# Refining a nanobody against a cupin domain protein

The target is an (S)-ureidoglycine aminohydrolase cupin domain-containing protein from Betaproteobacteria, and the binder is a 124-residue nanobody.

Target sequence: MNSTTQPSLPTLTDFLGRPAPSHDNPRPDRLVKGNPDRTTWTHYSATQGDFDCGIWACEPGAWRIAFPAGKEEFFHVISGRLRITSLAGEAREFGPGDACVIPAGFEGVFEVLEPVRKHFVVIDRNAS

Starting nanobody: EVQLLESGGGEVQPGGSLRLSCAASGFTVSDNPMSWYRQAPGKQREWVSTINIDGDTGYAESVKGRFTISRDNAKNTLYLQMSSLRAEDTAVYYCATILVILVEGRYIILKDYWGQGTLVTVKP

Backbone model:
């Protein structure tokens, strides 16, 4: 009962630990090629649910992305290679050391060309 | 010109079976992800099943084990085999694609295309 009377102070989160991974695949209705396994290590989630960051890994494959209003992602590629192609057909490739922001409302194809790992930060201004 | 033409809908008793067809023209079914959606009266359209370019399939939880998506590449046709039908499966069923082209190894989304729909009625 002693710990319930004293709120804890905020602490720093580094990425040195290894949180339990979660596993998924792209939504089936968005798949273009393959059905790649994805792994997420979430190092920090805000209690409001509007900010998440960690490390993400994905096997080769391709799927449609459509970011809703209020959702944006920053990522930095640790290893591997990915490509994002907009609806206008403009493609950008990202390899180790490259960074990108996927803005709210973006639509296109996310393609993993070589098994990828990336740091990510996702905000969702409409999280509830 | 891209067209998707569904057929095979009708009335059926609970527990019955139907096979829906979607004849495609203007593109190759095996080169594109193909999906079935449905819309019940007064509800939003919901995803039912997809077969992707590699032939991998996915299903909504409500239809897993009862519905099977497939395609016949020689006929350029998508199918949905429905079994163990229930009253809640009553809906207009739509064939759809995210039409893509492959340019220098990359996929470009051209457009979403939808069929006109075919009505499936499962009697109460």
């Amino acid at each position: 009962m002693n710990s319930t009377t004293q709120p804890s102070l905020p602490t720093l989160t580094d990425f040195l630990g290894r949180p339990a991974p979660s596993h998924d695949n792209p939504r089936p209705d968005r798949l273009v090629k393959g059905n790649p396994d994805r792994t997420t290590w979430t190092h920090y989630s805000a209690t409001q649910g509007d900010f998440d960051c960690g490390i993400w890994a994905c096997e080769p494959g391709a799927w449609r992305i459509a970011f809703p209003a209020g959702k944006e992602e920053f990522f930095h590629v640790i290893s591997g290679r990915l490509r994002i192609t907009s609806l206008a057909g403009e493609a950008r490739e990202f390899g180790p050391g490259d960074a990108c922001v996927i803005p709210a409302g973006f639509e296109g194809v996310f393609e993993v060309l070589e098994p990828v790992r990336k740091h990510f930060v996702v905000i969702d201004r409409n999280a509830s | 010109e891209v067209q998707l033409l569904e057929s095979g809908g009708g009335e059926v008793q609970p527990g019955g079976s139907l096979r829906l067809s979607c004849a495609a023209s203007g593109f190759t079914v095996s080169d594109n992800p193909m999906s079935w959606y449905r819309q019940a009266p007064g509800k939003q359209r919901e995803w039912v099943s997809t077969i992707n370019i590699d032939g991998d399939t996915g299903y909504a939880e409500s239809v897993k084990g009862r519905f099977t998506i497939s395609r016949d590449n020689a006929k350029n046709t998508l199918y949905l085999q429905m079994s163990s039908l229930r009253a809640e499966d009553t809906a207009v069923y739509y064939c759809a694609t995210i039409l893509v082209i492959l340019v220098e190894g990359r996929y470009i989304i051209l457009k979403d295309y939808w069929g006109q729909g075919t009505l499936v009625t499962v009697k109460p």

Numbering runs sequentially along each chain rather than following an antibody scheme. The nanobody's CDR2 and framework Trp47 lie against a target loop spanning Pro28 to Asn35. CDR3 touches this loop too and extends onto the target's strands, where binder Asp112 forms a salt bridge with target Arg64.

All structures and binding changes here come from computational prediction, not measurement. Each variant is built on and compared with the baseline, the best design so far.

## 1. Thr50→Lys/Asp112→Glu

This pair is predicted to weaken binding. In the baseline, binder Thr50 rests on target Pro28, while Asp112 pairs with target Arg64. Both replacements are longer, but the variant cannot be placed reliably on the target, and neither change can be blamed alone. Both are dropped.

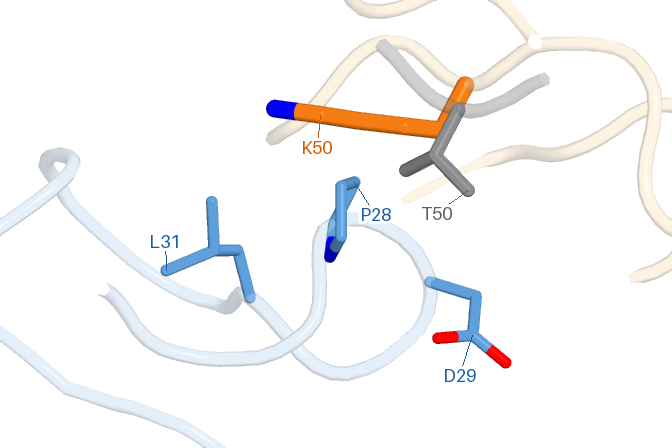
Thr50→Lys, with the old side chain in gray, the new one in orange, and target Pro28, Asp29 and Leu31 in blue. These views use one predicted model apiece and draw its polar contacts as dashes; the text goes by what most predictions agree on, which may be fewer bonds.

## 2. Ile98→Lys

Lysine here is predicted to be harmless but no improvement. The CDR3 isoleucine lies against target Arg30 and Arg64. Lysine puts a positive charge near Arg64, and binder Ile53 loses its contacts with target Val32. Both look costly, so the contacts do not explain the even result. Ile98 stays.

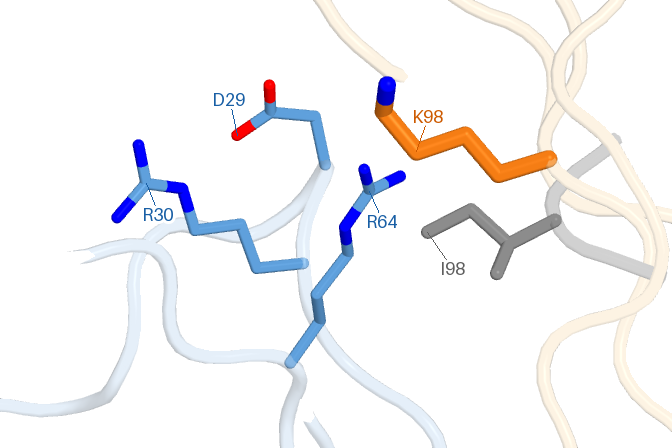
Ile98→Lys beside target Asp29, Arg30 and Arg64.

## 3. Ile108→Phe

The change is computed to be unfavorable and is discarded. In CDR3, Ile108 sits against target Gly89, which offers only backbone. A rigid ring may fit poorly there, but the variant's modelled position is too uncertain to tell.

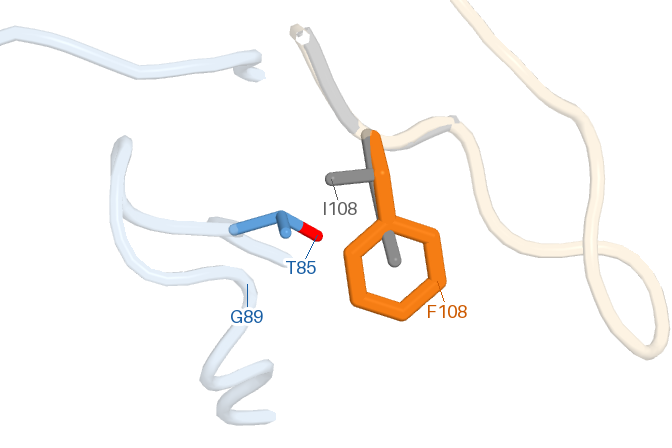
Ile108→Phe near target Thr85 and Gly89.

## 4. Thr50→Ser

Serine is predicted to strengthen binding greatly. Threonine packs against target Pro28, whereas serine, a methyl group smaller, only grazes Pro28 and Asp29. Meanwhile, binder Asp54 gains a salt bridge with target Lys33. Less bulk may let CDR2 settle more comfortably against the loop. Ser50 enters the baseline.

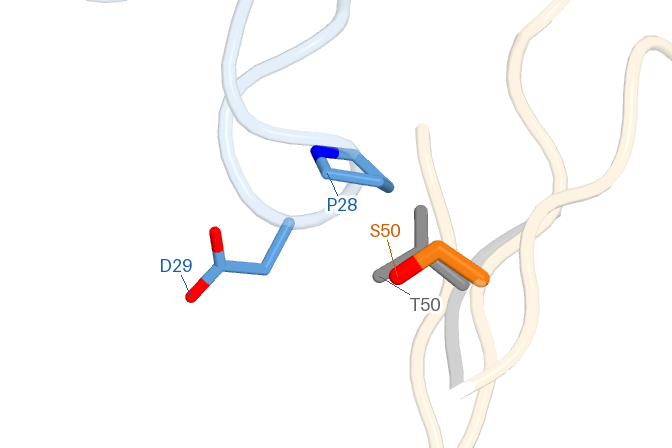
Thr50→Ser beside target Pro28 and Asp29.

## 5. Arg106→His

Predicted binding is essentially unchanged, so Arg106 stays. The arginine touches target Arg83 and Ala91 and hydrogen-bonds to the Gly89 backbone. Histidine keeps the packing and adds target Thr85 but lacks that bond, and binder Tyr107 loses contact with target Glu111. The gains and losses may cancel.

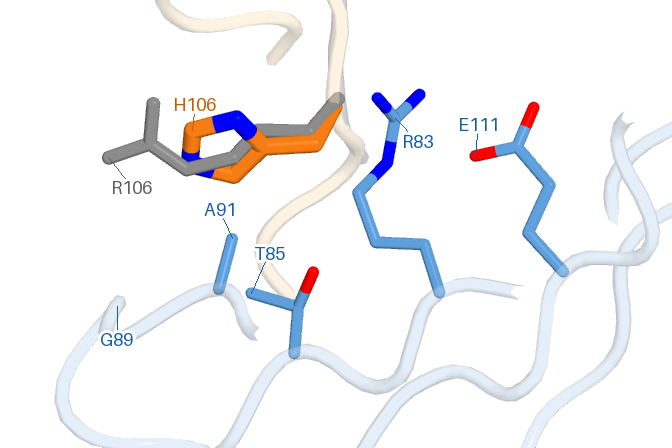
Arg106→His among target Arg83, Thr85, Gly89, Ala91 and Glu111.

## 6. Ile98→Phe

This change is predicted to stabilize the complex substantially. Phenylalanine keeps the contacts with target Arg30 and Arg64 and also reaches Val32. An aromatic face suits arginine neighbors and offers nonpolar surface to valine, which may explain a benefit that lysine does not bring. Phe98 is carried forward.

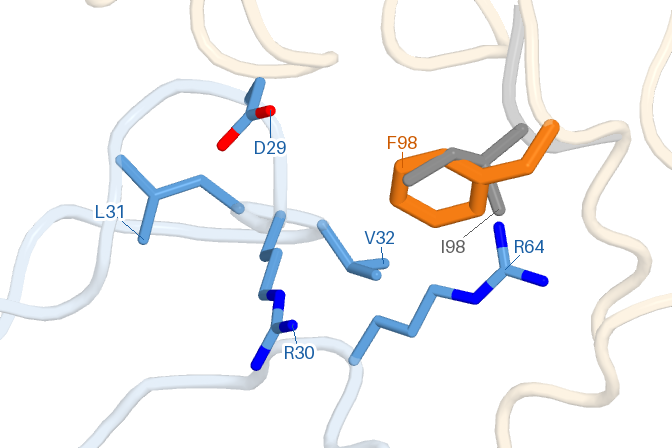
Ile98→Phe with target Arg30, Val32, Arg64 and their neighbors.

## 7. Ser50→Val/Asp54→Asn

Together these are computed to be highly unfavorable, and neither is kept. Valine presses on target Pro28 and Asp29, which serine only brushes. Asparagine makes no lasting contact, giving up aspartate's salt bridge to target Lys33 and hydrogen bond to the Gly34 backbone. Binder Asn52 also loses its bond to Gly34. Added bulk, lost charge or both could be responsible.

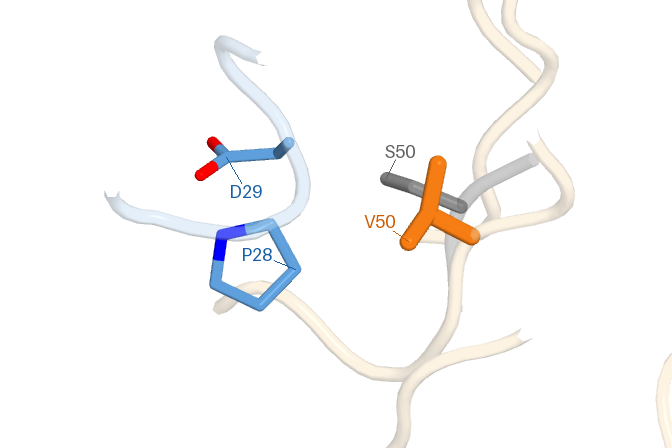
Ser50→Val beside target Pro28 and Asp29.

## 8. Ser50→Lys

Lysine is predicted to be very harmful. It lies against target Pro28, replacing serine's light touch, while binder Ile53 loses contact with target Lys33. As with threonine and valine, closer packing here accompanies a poorer result than serine gives, suggesting that space is limited. Ser50 remains.

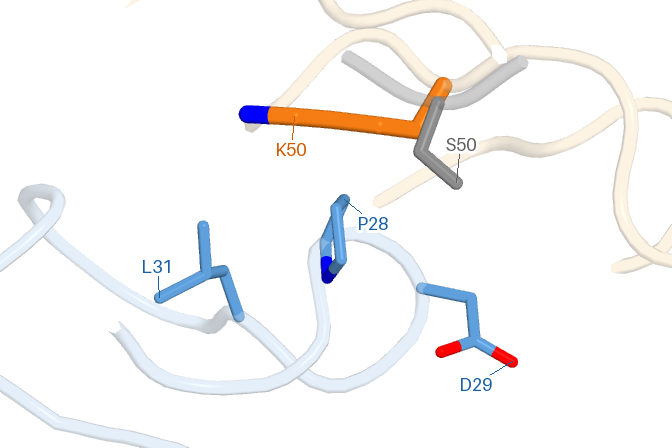
Ser50→Lys near target Pro28, Asp29 and Leu31.

## 9. Gly58→Phe/Tyr107→Trp

The pair is predicted to be helpful and joins the baseline. In CDR2, glycine hardly reaches target Pro28, while phenylalanine covers Pro28, Leu31 and Asn35. In CDR3, tryptophan retains tyrosine's contacts with target Val32 and Val109 but sheds Lys33, Ala62 and Glu111. Broader coverage of the loop is a plausible source of the gain, though neither change is tested alone.

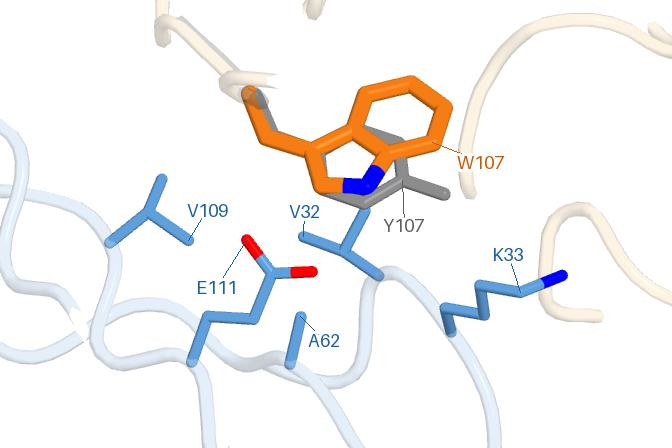
Tyr107→Trp among target Val32, Lys33, Ala62, Val109 and Glu111.

## 10. Asp54→Glu

The longer acid is computed to be about neutral. Glutamate keeps the hydrogen bond to the target's Gly34 backbone and rests against Lys33 without aspartate's salt bridge. Binder Ile53 also loses its contacts with target Val32 and Lys33. Why these losses cost so little is unclear. The baseline keeps Asp54.

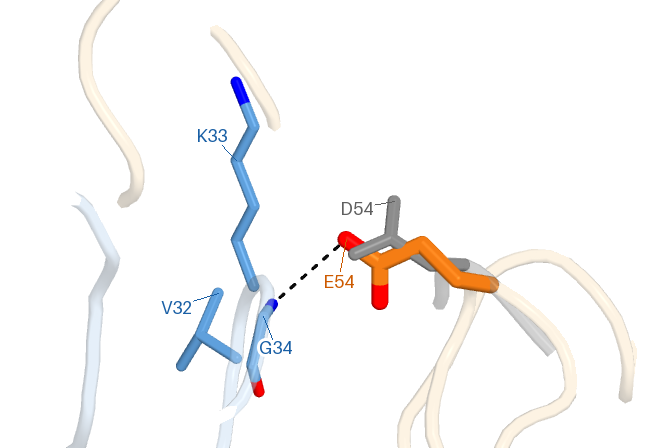
Asp54→Glu alongside target Val32, Lys33 and Gly34.

## 11. Ile109→Phe

Phenylalanine here is predicted to destabilize the complex. Isoleucine nestles among target Arg64, Leu87, Gly108 and Val109, but the ring touches only Arg64 and Leu87. The branched aliphatic shape probably fits this surface better, and Ile109 is retained.

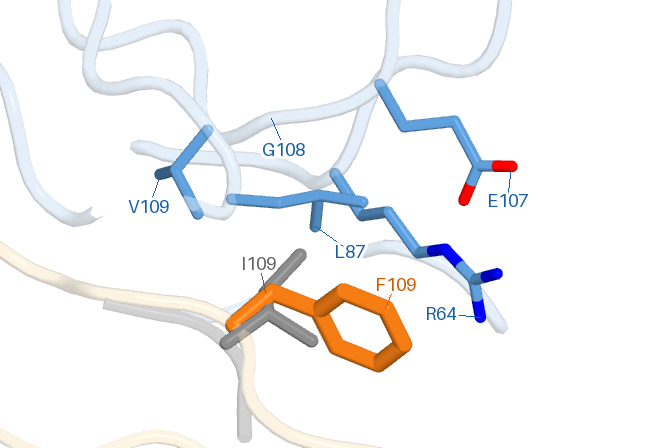
Ile109→Phe with target Arg64, Leu87, Glu107, Gly108 and Val109.

## 12. Asn52→Ser

This variant is predicted to strengthen binding and becomes the baseline. Asparagine hydrogen-bonds to the target's Gly34 backbone, whereas serine has no consistent partner on the target. Binder Asp54 and Trp107 gain packing against target Lys33, although other contacts lapse, including binder Ile53's backbone bond to target Val32. The smaller residue may help indirectly, by letting its neighbors close around Lys33.

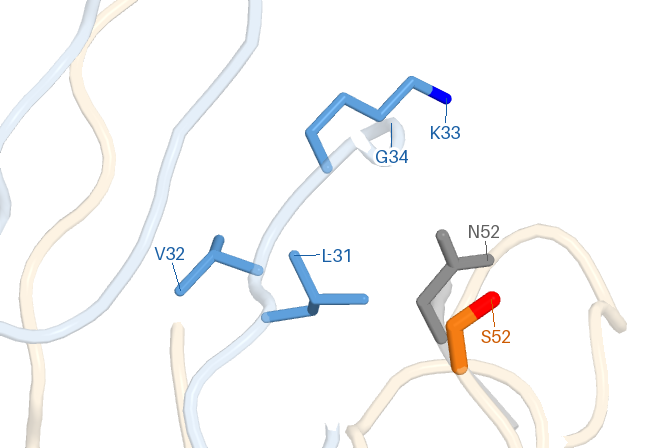
Asn52→Ser beside target Leu31, Val32, Lys33 and Gly34.

## 13. Pro33→Phe

This CDR1 change is predicted to weaken binding sharply. Proline only skims target Leu31, and phenylalanine packs against it, but binder Asp54 loses its whole grip on target Lys33 and Gly34. The ring may displace CDR2, or proline's rigidity may help shape the binding surface. The proline stays.

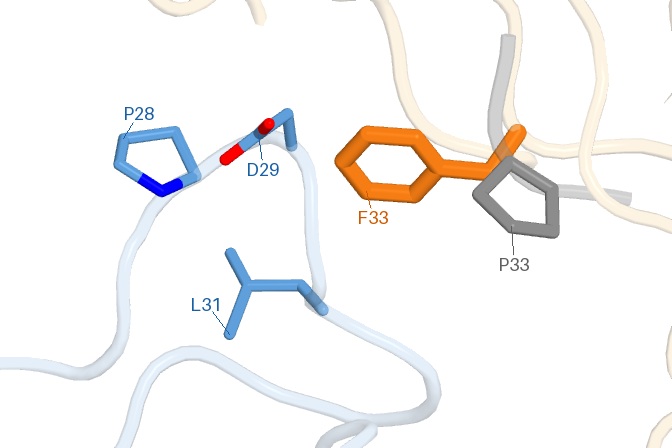
Pro33→Phe near target Pro28, Asp29 and Leu31.

## 14. Ile53→Val

Valine is predicted to be harmful and is not adopted. Both side chains make only glancing contact with target Val32, so direct packing explains little. Binder Asp54 does lose its packing against target Lys33, hinting that isoleucine helps position its neighbor.

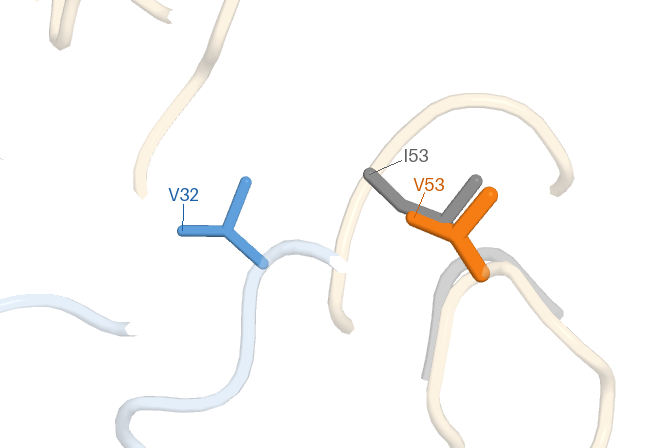
Ile53→Val beside target Val32.

## 15. Phe58→Tyr

Tyrosine is predicted to be harmless, with no clear gain. Both rings cover target Pro28, Leu31 and Asn35, so the added hydroxyl appears to contribute little. Phe58 stays.

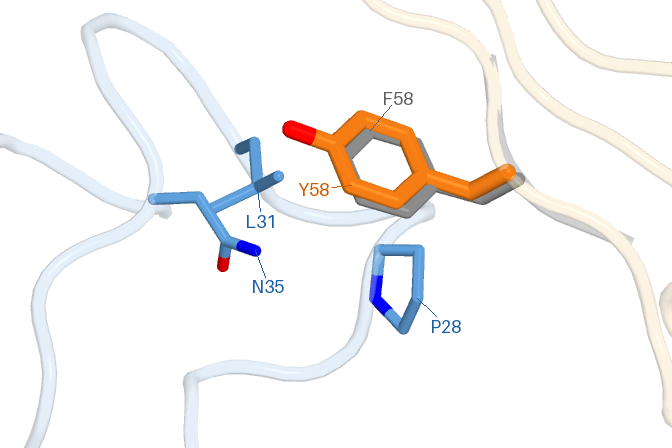
Phe58→Tyr with target Pro28, Leu31 and Asn35.

## The resulting design

The best design is variant 12, which carries Thr50→Ser/Asn52→Ser/Gly58→Phe/Ile98→Phe/Tyr107→Trp. It is predicted to bind far more strongly than the starting nanobody, and its interface is modelled with confidence.

Final nanobody: EVQLLESGGGEVQPGGSLRLSCAASGFTVSDNPMSWYRQAPGKQREWVSSISIDGDTFYAESVKGRFTISRDNAKNTLYLQMSSLRAEDTAVYYCATFLVILVEGRWIILKDYWGQGTLVTVKP

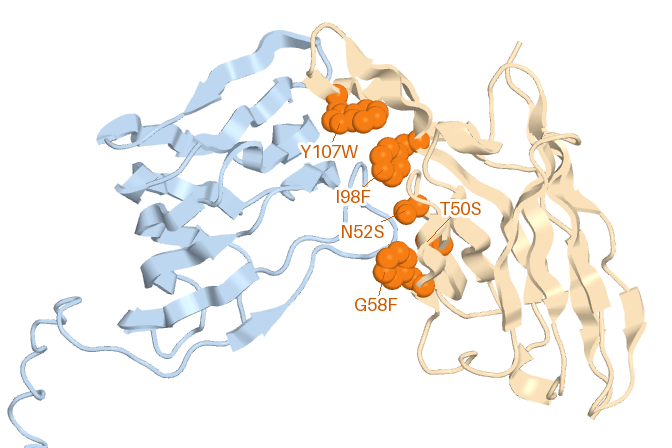
The final complex, with the target in pale blue, the binder in pale orange and the changed side chains as orange spheres.

## What this target wants from a binder

Along the target's Pro28 to Asn35 loop, the predictions favor aromatic cover. Binder Tyr37 and Trp47 meet target Asp29, and either phenylalanine or tyrosine at binder position 58 spans target Pro28, Leu31 and Asn35. Binder Phe98 lies against target Arg30, Val32 and Arg64, while Trp107 touches target Val32, Lys33 and Val109. An acid at binder position 54, aspartate or glutamate, engages target Lys33 and the Gly34 backbone.

Toward the strands, the predictions favor keeping isoleucine at binder positions 108 and 109. Binder Asp112 retains its salt bridge with target Arg64, the Gly105 backbone bonds to target Arg83, and position 106 accepts arginine or histidine.

They also favor small serines at binder positions 50 and 52, with Pro33 and Ile53 preserved, even though these four make little contact. The changes to avoid are extra bulk at 50, a shorter side chain at 53, phenylalanine at 33, 108 or 109, and probably anything that detaches position 54 from the target loop.